The target was an anti-sigma factor antagonist from a Chloroflexota bacterium. Its site was a largely helical surface bordered by loops, and the binder was a 78-residue minibinder.

Target sequence: MKREMRGTMEPEIRIIAPQGRLDAAGAQPLEVELKQRIAAGETRLIVDFQETRYIGSNGLRVLLAALKQAQEQGGALKLCGLIARLKEIFVMAGFDRVFEIFETREDAEKSFRN

Starting binder sequence: QKELTEEELIDLLEKSTGLSKEELKKKPIIFEYYNLNGFPIQVAYFKEDGKEKPVLVFIDDEGKYKYINEDLEIEEVQ

This is the structural model for those sequences.
Amino acid sequence: MKREMRGTMEPEIRIIAPQGRLDAAGAQPLEVELKQRIAAGETRLIVDFQETRYIGSNGLRVLLAALKQAQEQGGALKLCGLIARLKEIFVMAGFDRVFEIFETREDAEKSFRN
Amino acid sequence: QKELTEEELIDLLEKSTGLSKEELKKKPIIFEYYNLNGFPIQVAYFKEDGKEKPVLVFIDDEGKYKYINEDLEIEEVQ
């Protein structure tokens, strides 16, 4: 008797909406969830920052690591909802060349659906 | 030769964290390299759960080395 193997289908789009500050401590739950999703084969990821007003350097490191890991599995990590101040910092550092950044969650979702 | 050496990255960690090189060299320092979409970034930090303060190094549009400190301030590498 064998169970049907279901769970290795093409990953759905997964949206993660961190709350509060993504400083050193606040980025840890995001890192754990991103790693778990990618390890489970869920590699079409959106991080929605609409409830985030601060991102520290460890938050950036977590996003870079997750983007690399998702790309290694043929997926992507996309960003949306950055408040104007945070988006400005990303642009000044050139990270708009690293990450696909969308204004809204809906736009980020559409980019995956082609 | 565009990458900073590990010693140069430790110099930036000294500036960013306020720890001496002697203190930093006793810690498990992690060096990471990312070249995502043709944009190279070097990262250095010591792992300390909930207290990680990485430095991220990149080259700006003018070809100058910059780094991002823990507060997302962009500073020139000296």

The starting binder laid its strands across target L60, L64, F95 and V98, with polar contacts to target Y54, S57, R61 and R97. All structures and effects on binding described here came from computation, not experiment. In each round, a script edited the best design so far, called the parent sequence.

## Round 1

The predicted change in binding for Y45R/L56V/L72G was a large decrease, and the parent sequence was retained. On binder strand 2, Y45 had hydrogen-bonded to target R61, whereas arginine placed a like charge beside it. Glycine on strand 5 gave up most packing against target I55, G56, L60 and I89, while binder V56 still touched target S57. Repulsion may have contributed, but no edit was isolated.

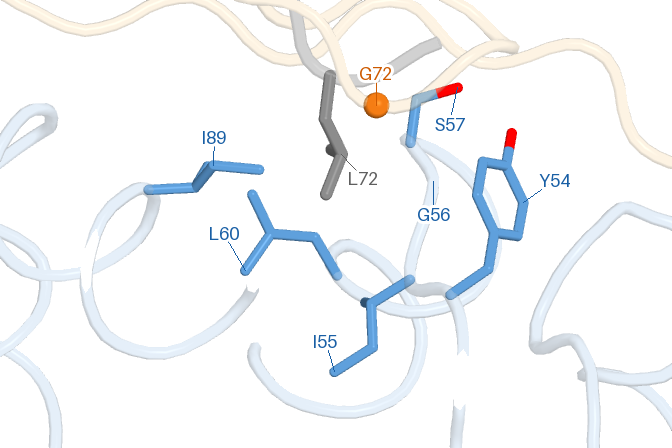
L72G beside target I55, L60 and I89, with the old side chain gray, the new residue orange and target residues blue. Each close-up shows one of several predicted models, with close polar atoms joined by dashes; the discussion ignores those that don't recur across predictions.

## Round 2

When S16A/P40Y/P54A was put into the binder, predicted affinity fell, and the edits were discarded. Binder positions 16 and 40 had no stable target contact before or after. Alanine on strand 3 kept the backbone hydrogen bond to target S57 but left target R61, which also lost its bond to binder Y45. Effects on the binder's own fold could not be excluded.

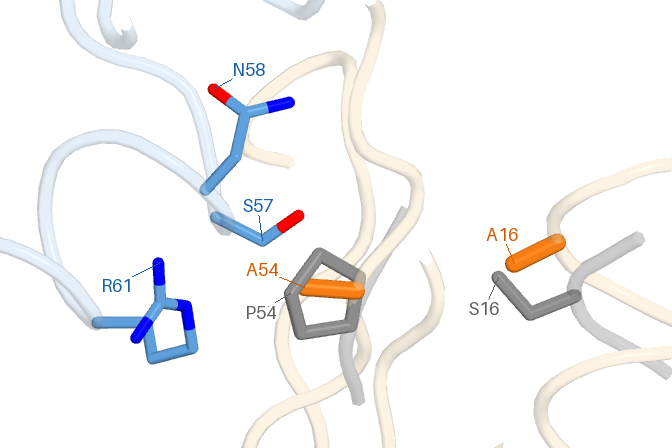
P54A and S16A, shown with target S57, N58 and R61.

## Round 3

Introducing E32Y/E52R/E70Y/L72R sharply lowered predicted binding, and the variant was dropped. It could not be placed reliably on the target, so its contacts were unknown. Removing three acids and adding two arginines may have suited the surface around target R61 poorly, and one arginine replaced a leucine that had lain among nonpolar residues.

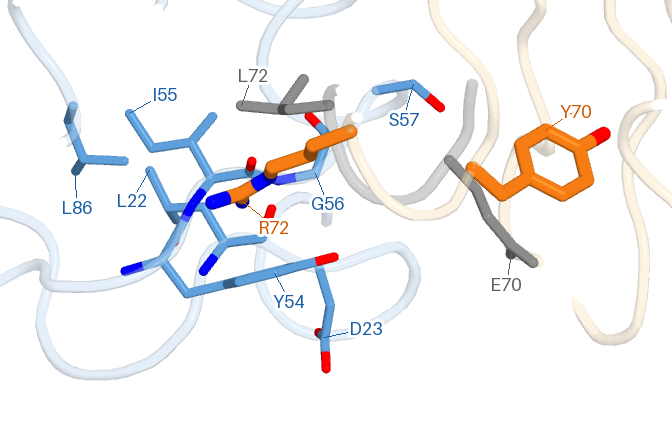
L72R and E70Y laid onto the earlier pose, near target Y54, I55 and S57.

## Round 4

In mutant P54V/I68A/E70D, predicted binding was roughly preserved, and the parent sequence stood. Alanine on strand 4 surrendered packing against target L60 and F95. Binder V54 lost the backbone hydrogen bond to target S57, while binder D70 kept its own but lost that to target Y54. A new salt bridge from binder K47 to target E31 may have offset these losses.

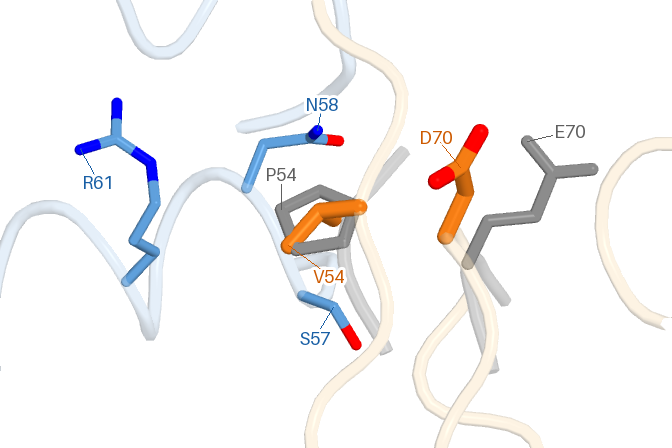
P54V and E70D, shown with target S57, N58 and R61.

## Round 5

Under F39L/D49N/L56M/F58N, modelled affinity moved downward, and no edit was kept. Binder L39 no longer reached target F95 or R97, and binder N58 exchanged packing on target A93 for a hydrogen bond to its backbone. Binder position 49 stayed peripheral. Methionine spread onto target L60, R61 and L64, but this wider contact did not rescue the combination.

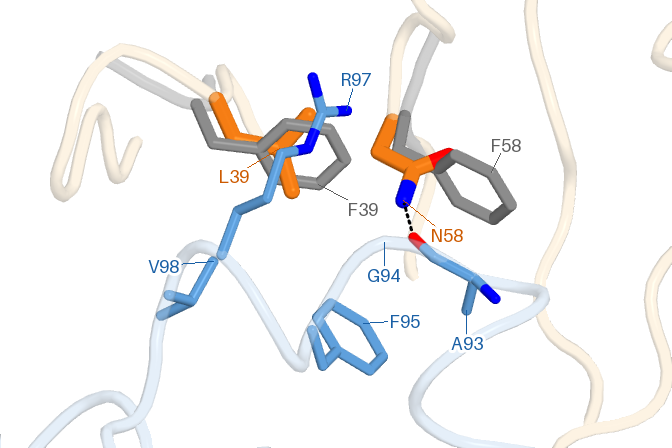
F39L and F58N near target A93, F95, R97 and V98.

## Round 6

For Y45W/P54Q/L56P/E70N, the computed change in binding was a steep decrease, and the set was rejected. No dependable model of the complex emerged. Proline lacks the amide hydrogen used in strand pairing, so it may have disturbed binder strand 3, while tryptophan removed the hydroxyl available to bond with target R61.

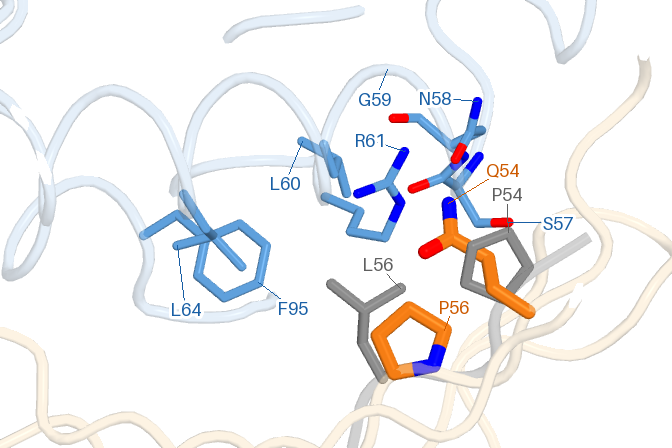
P54Q and L56P superimposed on the earlier pose, with target S57, N58, L60 and R61.

## Round 7

With V43T/P54A/L56V in the binder, predicted affinity rose, and this variant became the parent sequence. Threonine on strand 2 kept valine's contact with target R61 while adding a hydroxyl to that polar neighborhood. On strand 3, binder A54 retained the backbone bond to target S57, and binder V56 touched target S57 and R61. Binder K47 gained a salt bridge to target E31. P54A and L56V had each appeared in a losing combination, so the gain could not be assigned to one edit.

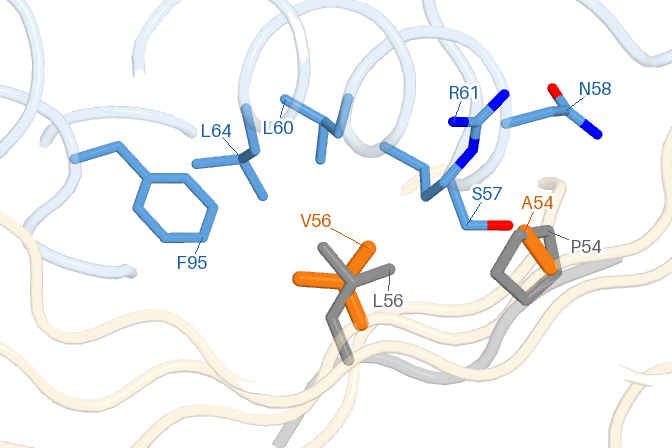
L56V and P54A beside target S57, N58 and R61.

## Round 8

Introducing Y34A/F58M/E70S/I74T greatly reduced predicted binding, and the edits were set aside. Alanine on strand 1 lost tyrosine's packing against target L64 and A65, and threonine on strand 5 left target M92 and A93. Binder S70 lost a backbone bond to target S57, while methionine shifted to target G94 and F95. Reduced nonpolar coverage was a plausible cause.

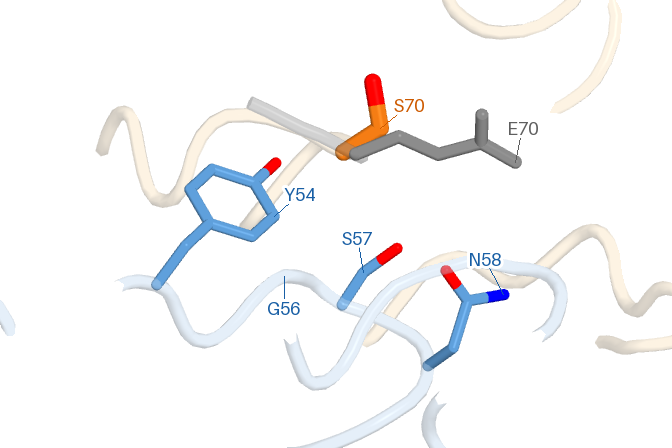
E70S beside target Y54, G56 and S57.

## Round 9

Mutant N37T/D61Y/I68W/N69D showed strongly diminished binding in the prediction and was not carried forward. Tryptophan reached additional target residues, including I89 and F90, and bonded to the backbone of target I55. However, binder Y61 lost the loop's salt bridge to target R97, and binder T37 and D69 kept only part of the earlier hydrogen bonding. These polar losses, or crowding by tryptophan, may have outweighed the added packing.

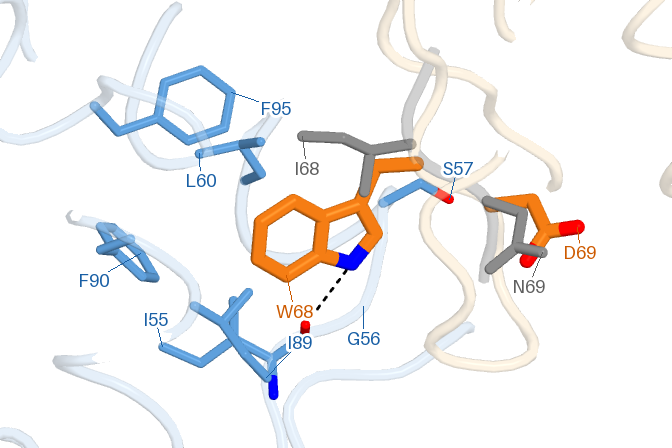
I68W and N69D among target I55, S57, L60, I89, F90 and F95.

## Round 10

Under F39Q/V56D/D71L, predicted affinity dropped steeply, and the parent sequence remained. The variant had no reliable bound arrangement. Aspartate put a charge where valine had packed against target S57 and R61, possibly at a high cost in desolvation. Leucine could not reproduce the side-chain hydrogen bond from binder D71 to target Y54.

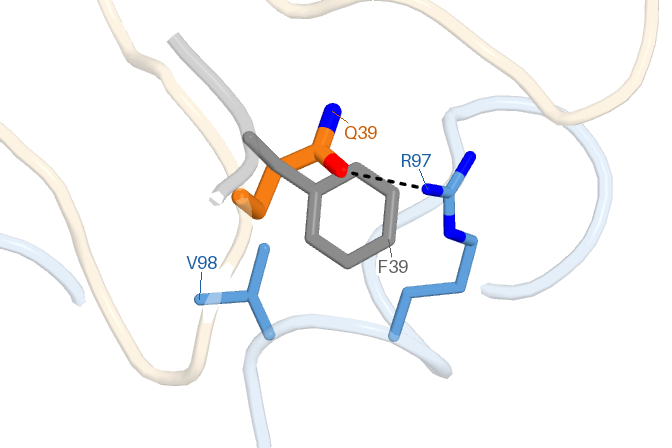
F39Q, shown with target R97 and V98.

## Round 11

The modelled effect of F39M/A54E/E70N/L72G on binding was a large decrease, and the variant was discarded. Methionine added contact with target G94 and F95, and glutamate hydrogen-bonded to target S57 and N58. Against this, binder N70 lost the backbone bonds to target Y54 and S57, and glycine only grazed target I89. Loosening of the binder loop at position 70 was one possible explanation.

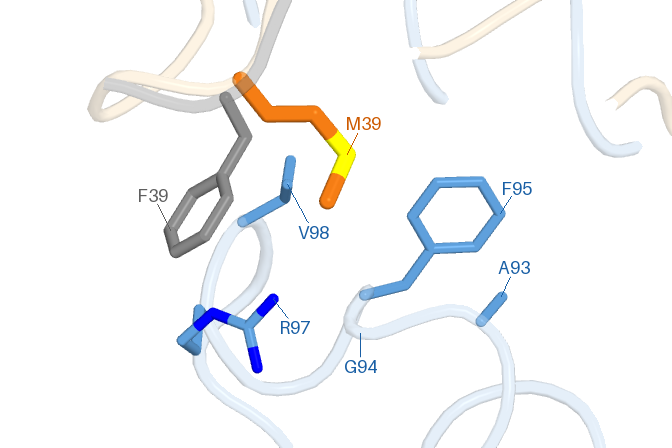
F39M near target G94, F95 and V98.

## Round 12

When F39Y/K51I/E70I was placed in the binder, expected affinity fell sharply, and the edits were dropped. Tyrosine added contact with target R97, whereas binder I51 kept target A25 but left A24. Binder I70 lost the backbone bonds to target Y54 and S57, and neighboring N69 lost its backbone pairing with target S57, again suggesting a sensitive loop.

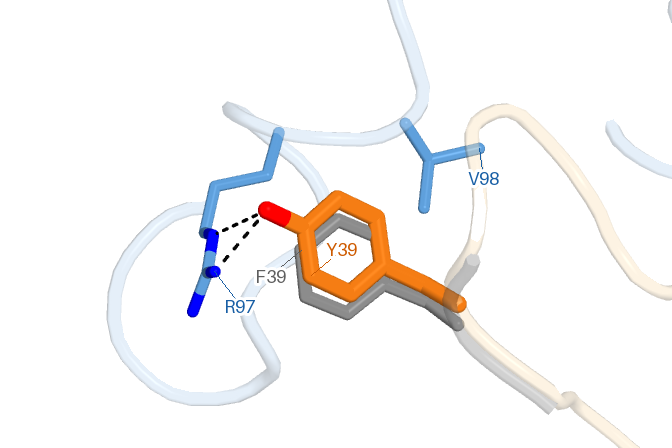
F39Y beside target R97 and V98.

## Round 13

Introducing K51E/D61E/E70A/L72G lowered computed binding, leaving the parent sequence in place. Although still acidic, binder E61 did not keep the salt bridge to target R97, suggesting that side-chain length mattered. Binder E51 left target A25, and binder A70 lost its bond to target S57. Glycine traded nonpolar packing for a backbone bond to target Y54.

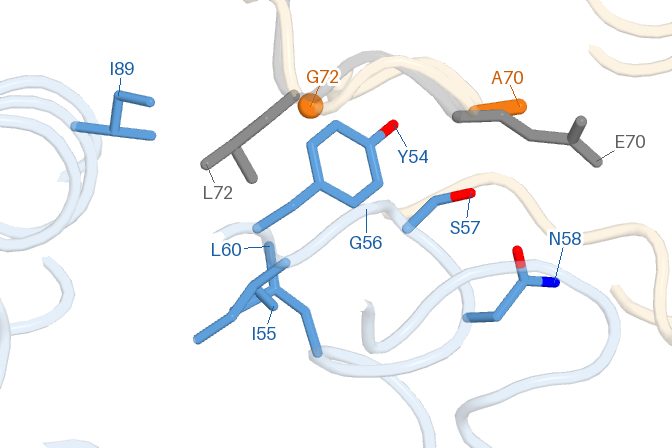
L72G and E70A near target Y54, I55, S57 and I89.

## Round 14

In mutant K47H/K51M/I74Y, predicted binding was greatly diminished, and the set was rejected. Histidine on strand 2 lost lysine's salt bridge to target E31 and hydrogen bond to target Q28. Methionine preserved packing on target A24 and A25, and tyrosine added contact with target I89, but binder E70 lost its backbone bond to target S57. The polar losses may have dominated.

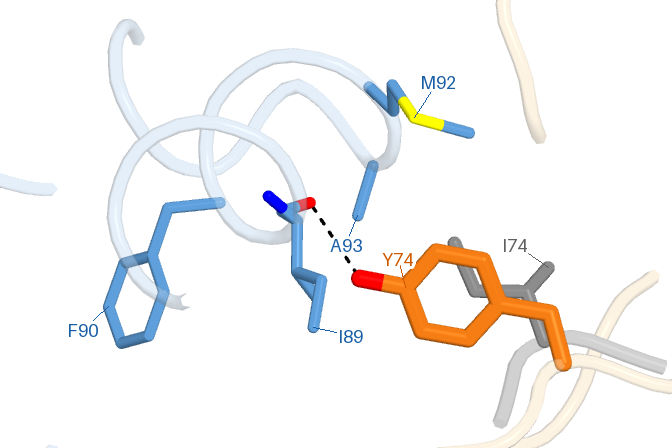
I74Y beside target I89, M92 and A93.

## Round 15

Under K51I/E52D/D61Y, modelled affinity moved far downward, and the edits were not kept. On strand 3, aspartate retained the salt bridge to target R61 but lost hydrogen bonds to target A24, Q28 and N58, while remaining near the like-charged target E31. Isoleucine left target A25. Tyrosine again removed the salt bridge to target R97, a possible cost shared with rounds 9 and 13.

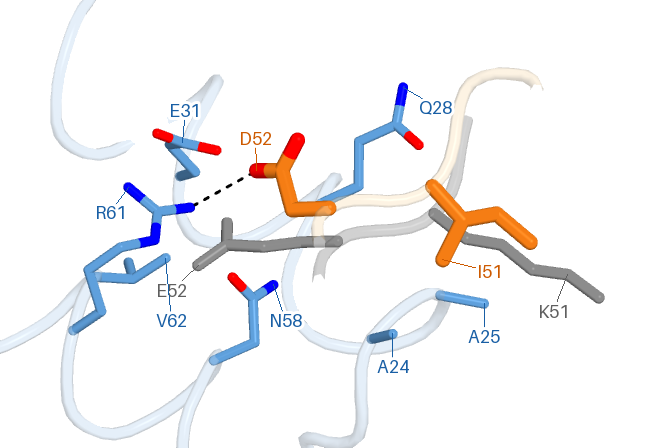
E52D and K51I, shown with target A24, A25, E31 and R61.

## Round 16

The predicted change in binding for F39R/E52T/L72G/E76P was an increase, and all four edits entered the parent sequence. Threonine kept backbone pairing with target A24 and packing on target N58. It gave up the salt bridge to target R61 but removed a negative charge near target E31, which may have helped.

Arginine on strand 2 packed against target R97 and V98 despite the like charge, glycine made only glancing contacts, and proline made no lasting ones. The contacts did not fully explain the gain, but L72G, previously seen only in losing sets, was evidently tolerated here.

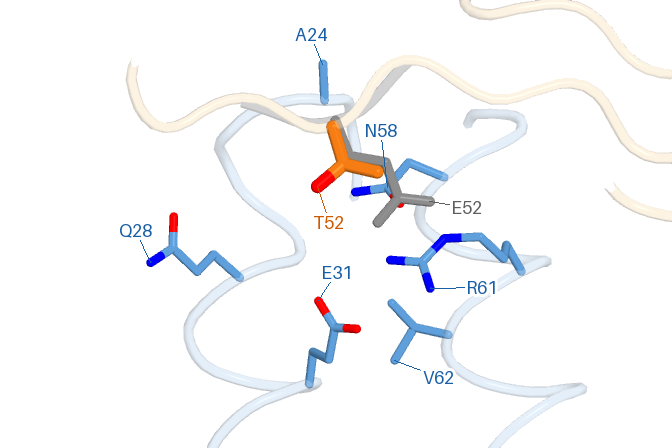
E52T among target A24, E31, N58 and R61.

## Round 17

When R39F/T52E/V56L/E62K was put into the binder, predicted affinity fell steeply, and the parent sequence was retained. Three edits restored starting residues, and binder K62 made no stable contact. Phenylalanine added packing on target A93 and G94, while leucine moved from target S57 and R61 to L60. Glutamate regained the salt bridge to target R61 but again approached target E31. That repulsion may have contributed, as may the lost contacts of binder D61 with target R97 and binder I68 with target F95.

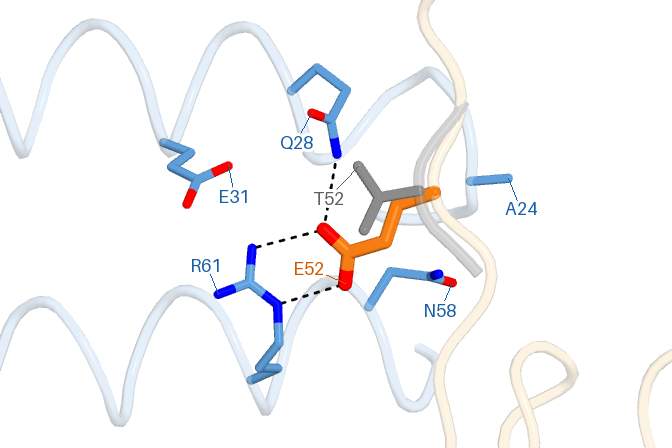
T52E beside target Q28, E31, N58 and R61.

## Final design

The best design came from round 16 and carried F39R/V43T/E52T/P54A/L56V/L72G/E76P. Its predicted binding was far better than that of the starting binder, and its interface was modelled with confidence.

Final binder sequence: QKELTEEELIDLLEKSTGLSKEELKKKPIIFEYYNLNGRPIQTAYFKEDGKTKAVVVFIDDEGKYKYINEDGEIEPVQ

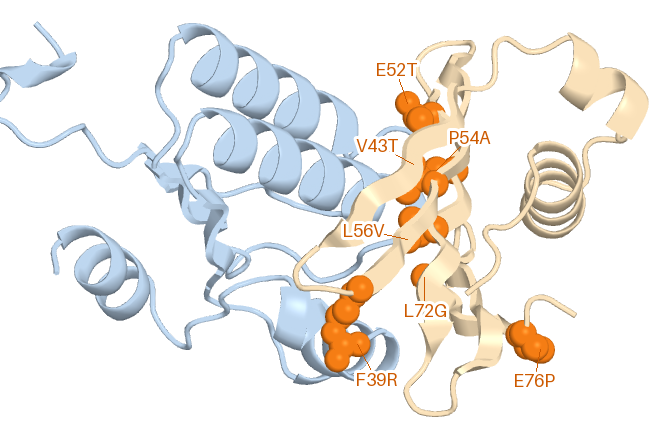
The final complex, with the target pale blue, the binder pale orange and side chains that differ from the start as orange spheres.

The predictions favored a nonpolar sheet face surrounded by polar anchors. Binder Y34, L36, I41, V56 and I68 covered target L60, L64, L67, F95 and V98, while binder F58 and I74 met target A93 and M92. Near target S57, N58 and R61, compact uncharged residues were favored: binder T43, T52, A54 and V56. At the rim, the preferred designs paired binder K47 with target E31 and binder D61 with target R97. Binder N69, E70 and D71 held target Y54 and S57, largely through backbone hydrogen bonds, and only the set containing aspartate replaced E70 without a predicted loss.

The predictions disfavored sets that broke those salt bridges, loosened that loop, trimmed binder Y34 and I74, or placed proline or aspartate at binder position 56. Larger aromatics at binder positions 68 and 74 added contacts, yet both occurred in designs predicted to bind much more weakly. Because every round combined several edits, these preferences remained inferences about individual positions.